# Fitting an antibody to a STAS domain

How can one binder cover an oily surface while satisfying the polar and charged groups beside it? The STAS domain protein from Enterobacteriaceae poses this problem, with helices that expose leucines and aromatic rings next to charged loops.

Target sequence: MTPQLTWTREADTLVLAGELDQDVLAPLWDARVEAMNGVTRIDLSQISRVDTGGLALLAHLVNQAKKQGNAVSLSGVNDKVYALAQLYNLPEDVLPRM

Starting antibody Fv: VH: EVQLVESGGGLVQPGGSLRLSCAASGFIIQLIFIHWVRQAPGKGLEWVARIFAFIDLPRYADSVKGRFTISADTSKNTAYLQMNSLRAEDTAVYYCARLNIVADDLGLYLEYWGQGTLVTVSS VL: DIQMTQSPSSLSASVGDRVTITCRASQDLSLYGRNNLAWYQQKPGKAPKLLIYWADKLESGVPSRFSGSGSGTDFTLTISSLQPEDFATYYCQQSFPGTFTFGQGTKVEIK

This is the structural model for those sequences.
Amino acid sequence: MTPQLTWTREADTLVLAGELDQDVLAPLWDARVEAMNGVTRIDLSQISRVDTGGLALLAHLVNQAKKQGNAVSLSGVNDKVYALAQLYNLPEDVLPRM
Amino acid sequence: EVQLVESGGGLVQPGGSLRLSCAASGFIIQLIFIHWVRQAPGKGLEWVARIFAFIDLPRYADSVKGRFTISADTSKNTAYLQMNSLRAEDTAVYYCARLNIVADDLGLYLEYWGQGTLVTVSS
Amino acid sequence: DIQMTQSPSSLSASVGDRVTITCRASQDLSLYGRNNLAWYQQKPGKAPKLLIYWADKLESGVPSRFSGSGSGTDFTLTISSLQPEDFATYYCQQSFPGTFTFGQGTKVEIK
């Protein structure tokens, strides 16, 4: 089986593809600082599945950009991501929409 | 294998302070919620606090708010409960527990628990 | 906070008995088509162990004699044929967003 989470850089956008879940997120977790360098948008349109670990990783990526002084937005977001955020009662700025 | 090991319990005087540790293995603490639940001798379970370690997003039960602080150290994969202004009613076994990983279904429950550490607050 | 009330507080039963424990929440626990209610078993000197999540789903490795039912505010844990290892204290727990509370517990003792 091929890896089920990949990421690519398109200008200032980080494009994620596959599944964003606990079982496959480790490579992106390890690369998170470098992957987010100069990123202002994370595109989730090619993500098919998200779990708690994936949500936490997204929150870390957003925070990494904030630490760099960047405003980061999420695009192509599955409603499941926001349902998870609501389930955990997370503040709106943890996963900024558009 | 997922494991949670509590430590730091002991005997302390009223008004004193104590710091509990919850060492995690088998998962990355920053990708999950850690909870503290306590149980006074002969009594039921009482939720105390939780943290999503990455964004420093703690929540506390009203009974401990202002006195207890939950935190995490990412480099040690460890969560902490700093307990200040301790009272006799804080005497309990303190458990740390890991929230489930939510995938396709949206339910929350405490899936893994440590063995507990005893805190006794007595003159 | 959401109040969770278990009934009874304790019961005595014999091996082979059917045991029923109830849990009532002070507000509706349904969210996104799920009932956010879990059941735990705790034996003396041990940490609690998850039995049931979403009110009626059996955790992996839990014997099929355990079952959960209910919705909204009223929930039931049933042990269809009590075994010697089932003598323990049982807790319900709600996890509606932003809060976590346990029922006061139900002690199941050997008769």

All structures and outcomes here are computed predictions, not measurements. Numbering runs sequentially along each chain. Every mutation is in the antibody, and each variant is compared with the baseline, the best design so far.

## Variant 1

Would heavy-chain Ile55Phe + Ala103Asp disrupt binding?

Result: No, predicted binding looks undisturbed. Phe55 keeps target Val94 and adds Ala59, while Asp103 gains a backbone hydrogen bond with target Lys80. Heavy-chain Arg50 and Leu108 lose contacts with target Tyr88, perhaps cancelling those gains. The baseline stays.

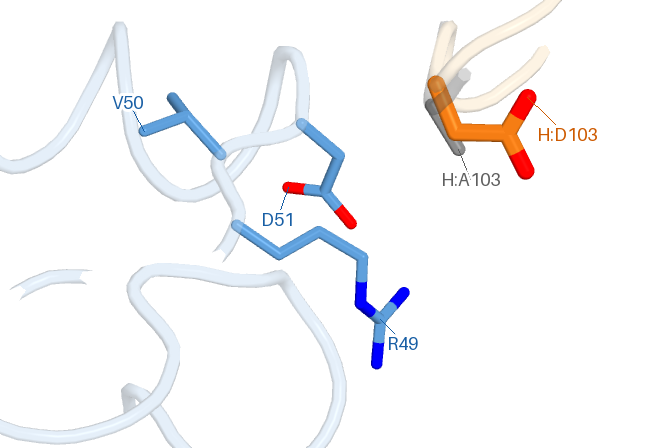
Heavy-chain Ala103Asp, old side chain gray and new orange, beside target Arg49, Val50 and Asp51 in blue. Throughout, dashed lines are the polar contacts of just the one model drawn; only those that persist from model to model count as bonds in the text.

## Variant 2

Judge heavy-chain Phe54Tyr + Ala103Asp: does binding drop?

Result: No, it is predicted to hold steady. Asp103 forms a salt bridge with target Arg49, but Tyr54 gives up the old ring's contacts with target Ala59, His60 and Asn63. The trade appears even, and neither mutation is kept.

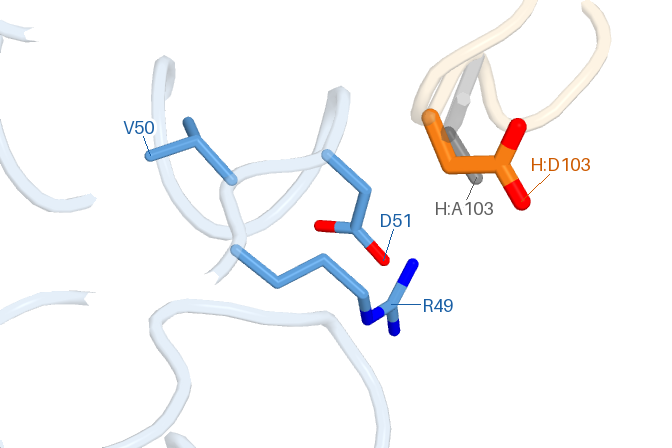
Heavy-chain Ala103Asp with target Arg49, Val50 and Asp51.

## Variant 3

Does heavy-chain Phe33Gln + Phe54Tyr + Ile55Phe + Asp104Ser strengthen or weaken the complex?

Result: It greatly strengthens the modelled complex. The antibody shifts, and Gln33 and Tyr54 hydrogen-bond to target Tyr88 and His60 respectively, which phenylalanine side chains cannot do. Phe55 extends its contact from target Val94 to Ala56, Ala59 and Leu90, while Ser104 gives up a salt bridge to target Arg49. No mutation can be credited alone, and all enter the baseline.

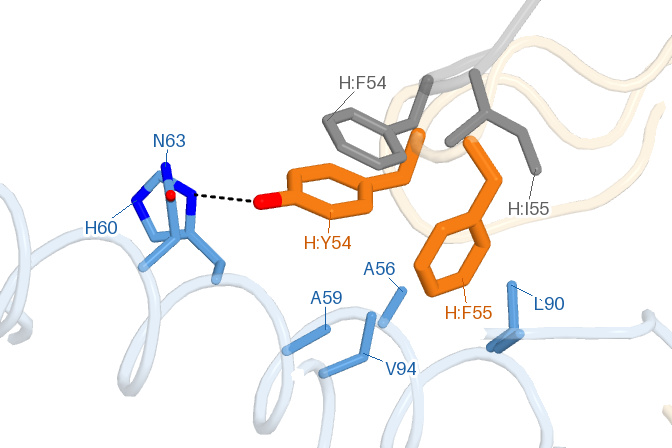
Heavy-chain Phe54Tyr + Ile55Phe near target Ala56, Ala59, His60, Leu90 and Val94, with the old binder overlaid on the new pose.

## Variant 4

Would heavy-chain Ile28Leu + Leu31Thr + Gln33Lys + Leu57Phe disrupt binding?

Result: Yes, predicted binding is severely disrupted, and no reliable pose emerges. In the baseline, which stays, Ile28 and Leu31 lie against target Trp29, while Gln33 and Leu57 meet target Tyr88. Adding polarity or charge to these contacts may be costly, but the cause is unresolved.

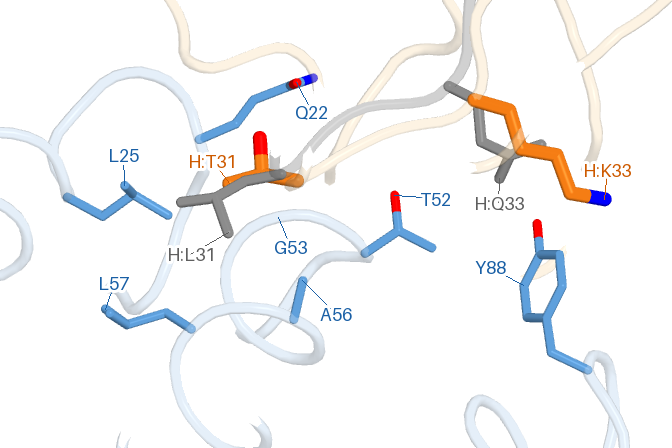
Heavy-chain Leu31Thr + Gln33Lys overlaid on the earlier pose, near target Leu25, Ala56, Leu57 and Tyr88.

## Variant 5

Judge heavy-chain Gln30Glu + Ile101Gln: does binding drop?

Result: No, predicted binding climbs. Gln101 keeps isoleucine's backbone pairing with target Thr52 and adds a hydrogen bond to target Tyr88, whose hydroxyl suits an amide. Glu30 rests on target Trp29 as glutamine does. The new bond plausibly helps, although heavy-chain Tyr54 loses its own to target His60. Both mutations carry forward.

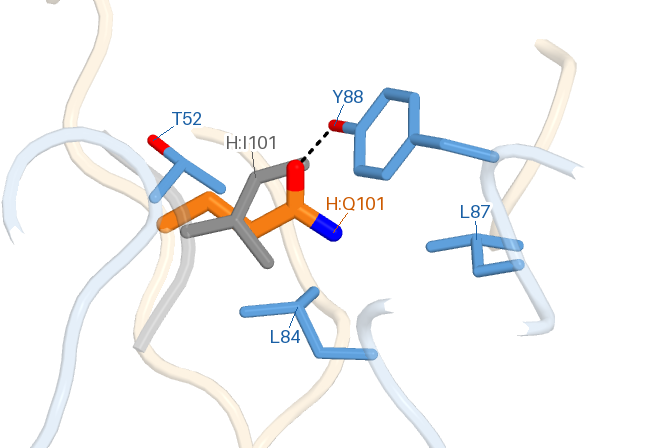
Heavy-chain Ile101Gln with target Thr52, Leu84, Leu87 and Tyr88.

## Variant 6

Does heavy-chain Glu30Lys + Phe55Ile, with light-chain Pro97Leu, strengthen or weaken the complex?

Result: It sharply weakens the predicted complex, leaving the pose uncertain. In the baseline, Glu30 touches target Trp29, Pro97 touches target Leu87, and Phe55 covers a hydrophobic patch. Losing that ring is one possible cause. The baseline stands.

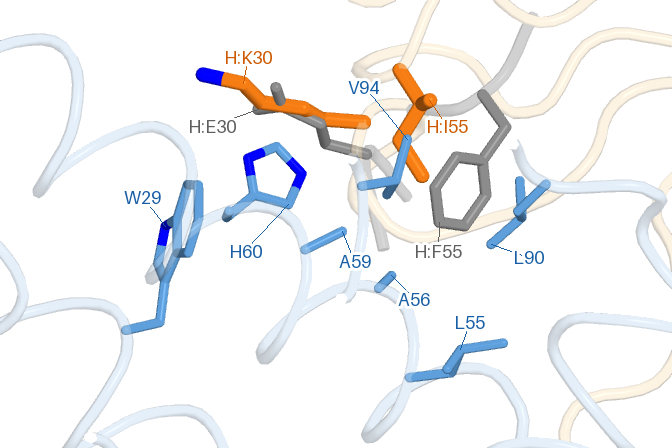
Heavy-chain Glu30Lys + Phe55Ile with target Trp29, Ala56, Ala59, Leu90 and Val94.

## Variant 7

Would heavy-chain Phe52Leu + Phe55Thr + Arg98Gly disrupt binding?

Result: Yes, computed binding suffers badly. The variant removes rings flanking target Ala56, along with Arg98's salt bridge to target Asp23. Any of these losses could matter, and there is no dependable structure to consult. Nothing is kept.

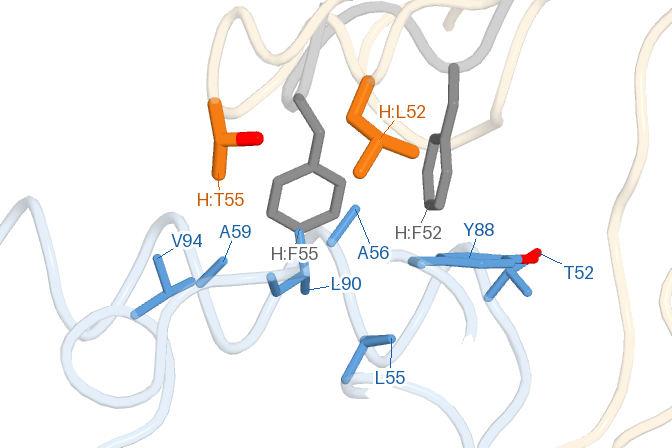
Heavy-chain Phe52Leu + Phe55Thr with target Thr52, Ala56, Tyr88 and Leu90.

## Variant 8

Judge heavy-chain Leu106Gln: does binding drop?

Result: Yes, predicted binding drops steeply. Leucine sits against target Leu84, whereas glutamine only grazes target Leu87. Heavy-chain Leu99 also loses its backbone hydrogen bond to target Gln22. These uncompensated losses probably explain the fall, and the baseline keeps leucine.

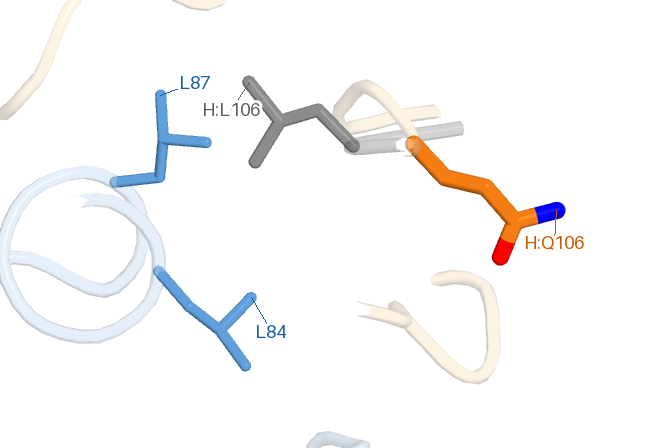
Heavy-chain Leu106Gln with target Leu84 and Leu87.

## Variant 9

Does heavy-chain Ala103Asp alone strengthen or weaken the complex?

Result: It greatly weakens the modelled complex. Ala103 now pairs backbones with target Val50 and touches target Lys80, but aspartate merely brushes target Arg49. The starting design lacks this pairing, which may explain why variants 1 and 2 tolerate the mutation. Alanine stays.

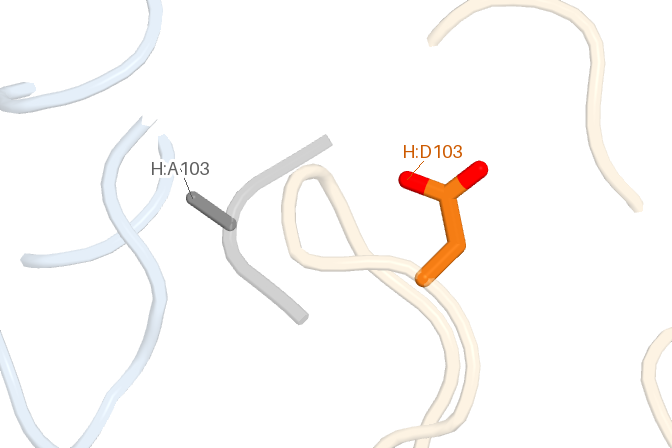
Heavy-chain Ala103Asp, with the old binder overlaid on the new pose and no target residue near enough to draw.

## Variant 10

Would heavy-chain Leu31Phe + Ile32Ser + Phe55Ser disrupt binding?

Result: Yes, binding is predicted to be much worse. Phe31 adds contacts with target Gly53 and His60, and Ser32 replaces packing on target Gln22 with a hydrogen bond. However, Ser55 largely vacates the target's hydrophobic patch around Ala59 and Val94, which may outweigh those gains. The baseline stays.

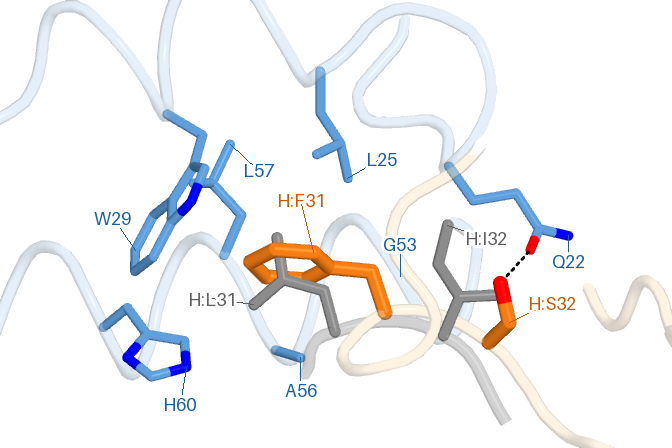
Heavy-chain Leu31Phe + Ile32Ser with target Gln22, Trp29, Gly53 and His60.

## Variant 11

Judge heavy-chain Leu31Gln: does binding drop?

Result: Yes, computed binding plunges, and the antibody cannot be placed reliably. Leu31 nestles among target Leu25, Trp29, Ala56 and Leu57. An amide there would probably shed water without finding replacement hydrogen bonds. Leucine is retained.

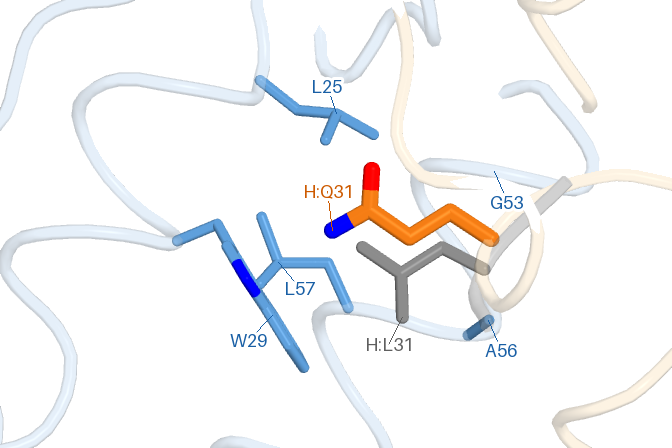
Heavy-chain Leu31Gln overlaid on the earlier pose, among target Leu25, Trp29, Ala56 and Leu57.

## Variant 12

Does heavy-chain Glu30Leu + Tyr54Pro + Leu57Val strengthen or weaken the complex?

Result: It weakens the predicted complex substantially. Leu30 gains contact with target His60, but Pro54 loses target Ala59 and Val57 loses target Tyr88. Heavy-chain Gln33 also stops hydrogen-bonding to that tyrosine. Reduced packing, or proline's constraint on the loop, could be responsible. The baseline stands.

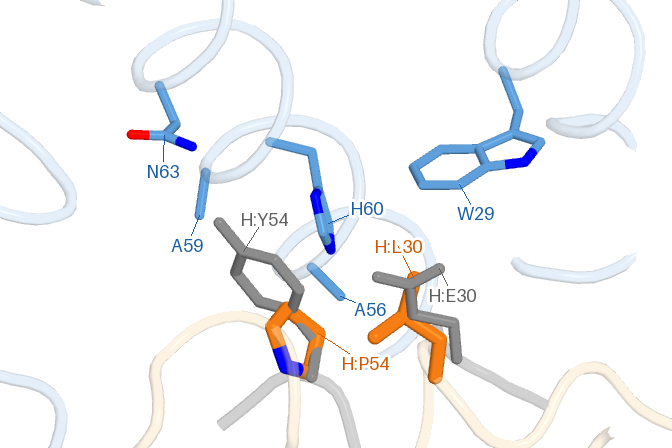
Heavy-chain Glu30Leu + Tyr54Pro with target Trp29, Ala59 and His60.

## Variant 13

Would heavy-chain Val102Phe disrupt binding?

Result: No, it enhances predicted binding. Valine scarcely reaches the neighboring target loop, whereas phenylalanine lies against its Arg49 and Asp51. Even charged residues offer surface for a ring to cover, which likely explains the gain. Phe102 joins the baseline.

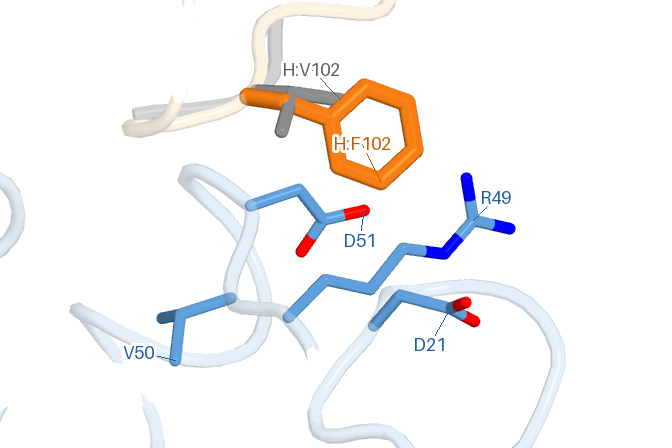
Heavy-chain Val102Phe with target Asp21, Arg49, Val50 and Asp51.

## Variant 14

Judge heavy-chain Ala103Asp on this baseline: does binding drop?

Result: Yes, modelled binding drops sharply. Aspartate forfeits alanine's backbone pairing with target Val50 and its fit against target Lys80, Val81 and Leu84. Heavy-chain Gln101 also loses its pairing with target Thr52. A new salt bridge from heavy-chain Asp105 to target Lys80 apparently cannot compensate. Alanine remains.

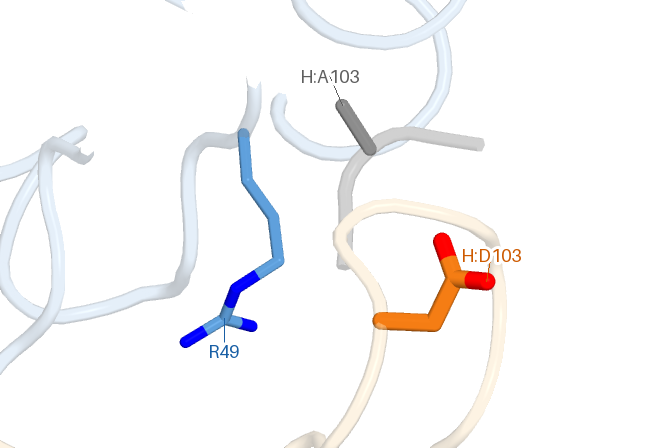
Heavy-chain Ala103Asp near target Arg49, with the old binder overlaid on the new pose.

## Variant 15

Does heavy-chain Arg98Asn + Gln101Asn + Leu106Phe strengthen or weaken the complex?

Result: It greatly weakens the computed complex. Asn98 hydrogen-bonds to target Gln22 but lacks arginine's salt bridge to target Asp23. The shorter Asn101 keeps its hydrogen bonds yet loses packing on target Leu84 and Tyr88. These losses may outweigh Phe106's added contact with target Ala83. Nothing carries forward.

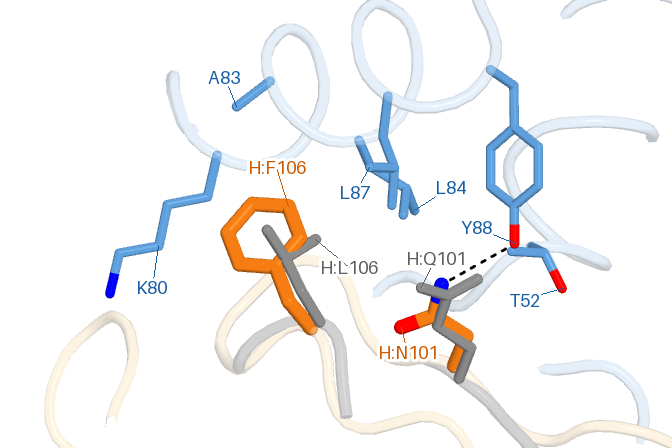
Heavy-chain Gln101Asn + Leu106Phe with target Thr52, Ala83, Leu84 and Tyr88.

## Variant 16

Would heavy-chain Leu57Met + Asn100Lys + Leu106Gln disrupt binding?

Result: No, predicted binding improves. Asn100 only skims target Gln22, whereas Lys100 forms salt bridges with target Asp21, Asp23 and Asp51. Met57 preserves contact with target Tyr88, and Gln106 trades target Leu84 for Leu87. Since Leu106Gln alone fares badly in variant 8, lysine is the likeliest source of the gain, though it is never isolated. All are kept.

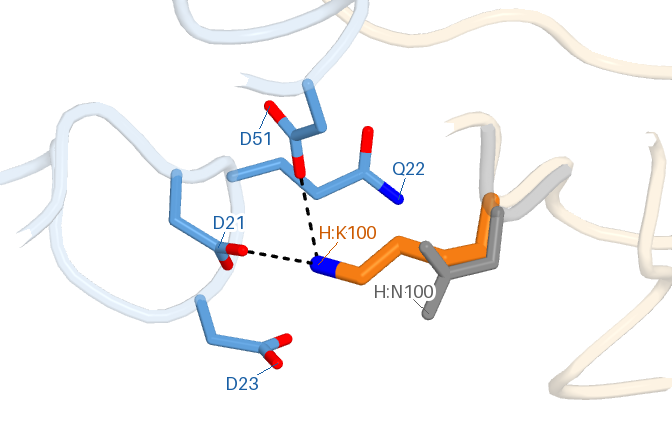
Heavy-chain Asn100Lys with target Asp21, Gln22, Asp23 and Asp51.

## What the target wants

Variant 16 is the best design, predicted to bind far better than the start, with a confidently modelled interface.

Final sequence: VH: EVQLVESGGGLVQPGGSLRLSCAASGFIIELIQIHWVRQAPGKGLEWVARIFAYFDMPRYADSVKGRFTISADTSKNTAYLQMNSLRAEDTAVYYCARLKQFASDQGLYLEYWGQGTLVTVSS VL: DIQMTQSPSSLSASVGDRVTITCRASQDLSLYGRNNLAWYQQKPGKAPKLLIYWADKLESGVPSRFSGSGSGTDFTLTISSLQPEDFATYYCQQSFPGTFTFGQGTKVEIK

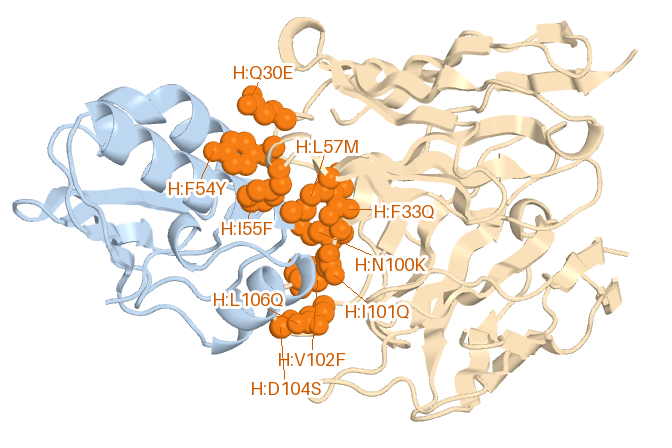
The final complex, target pale blue and binder pale orange, with side chains that differ from the start as orange spheres.

Over the target's helices, the predictions favor hydrophobic heavy-chain residues: Leu31 beside target Trp29, and rings at 52, 54 and 55 around target Ala56 and Ala59. They also favor heavy-chain glutamines at 33 and 101 to hydrogen-bond with target Tyr88. Along the target's loops, they favor heavy-chain Arg98 and Lys100 facing the aspartates, a ring at 102, and a small Ala103 that allows backbone pairing. Many of these preferences rest on combined mutations.

Once this pose is established, the predictions argue against polar residues at heavy-chain 31, smaller side chains at 55, removing the charge at 98, and aspartate at 103. Glutamine at heavy-chain 106 appears affordable only alongside gains elsewhere.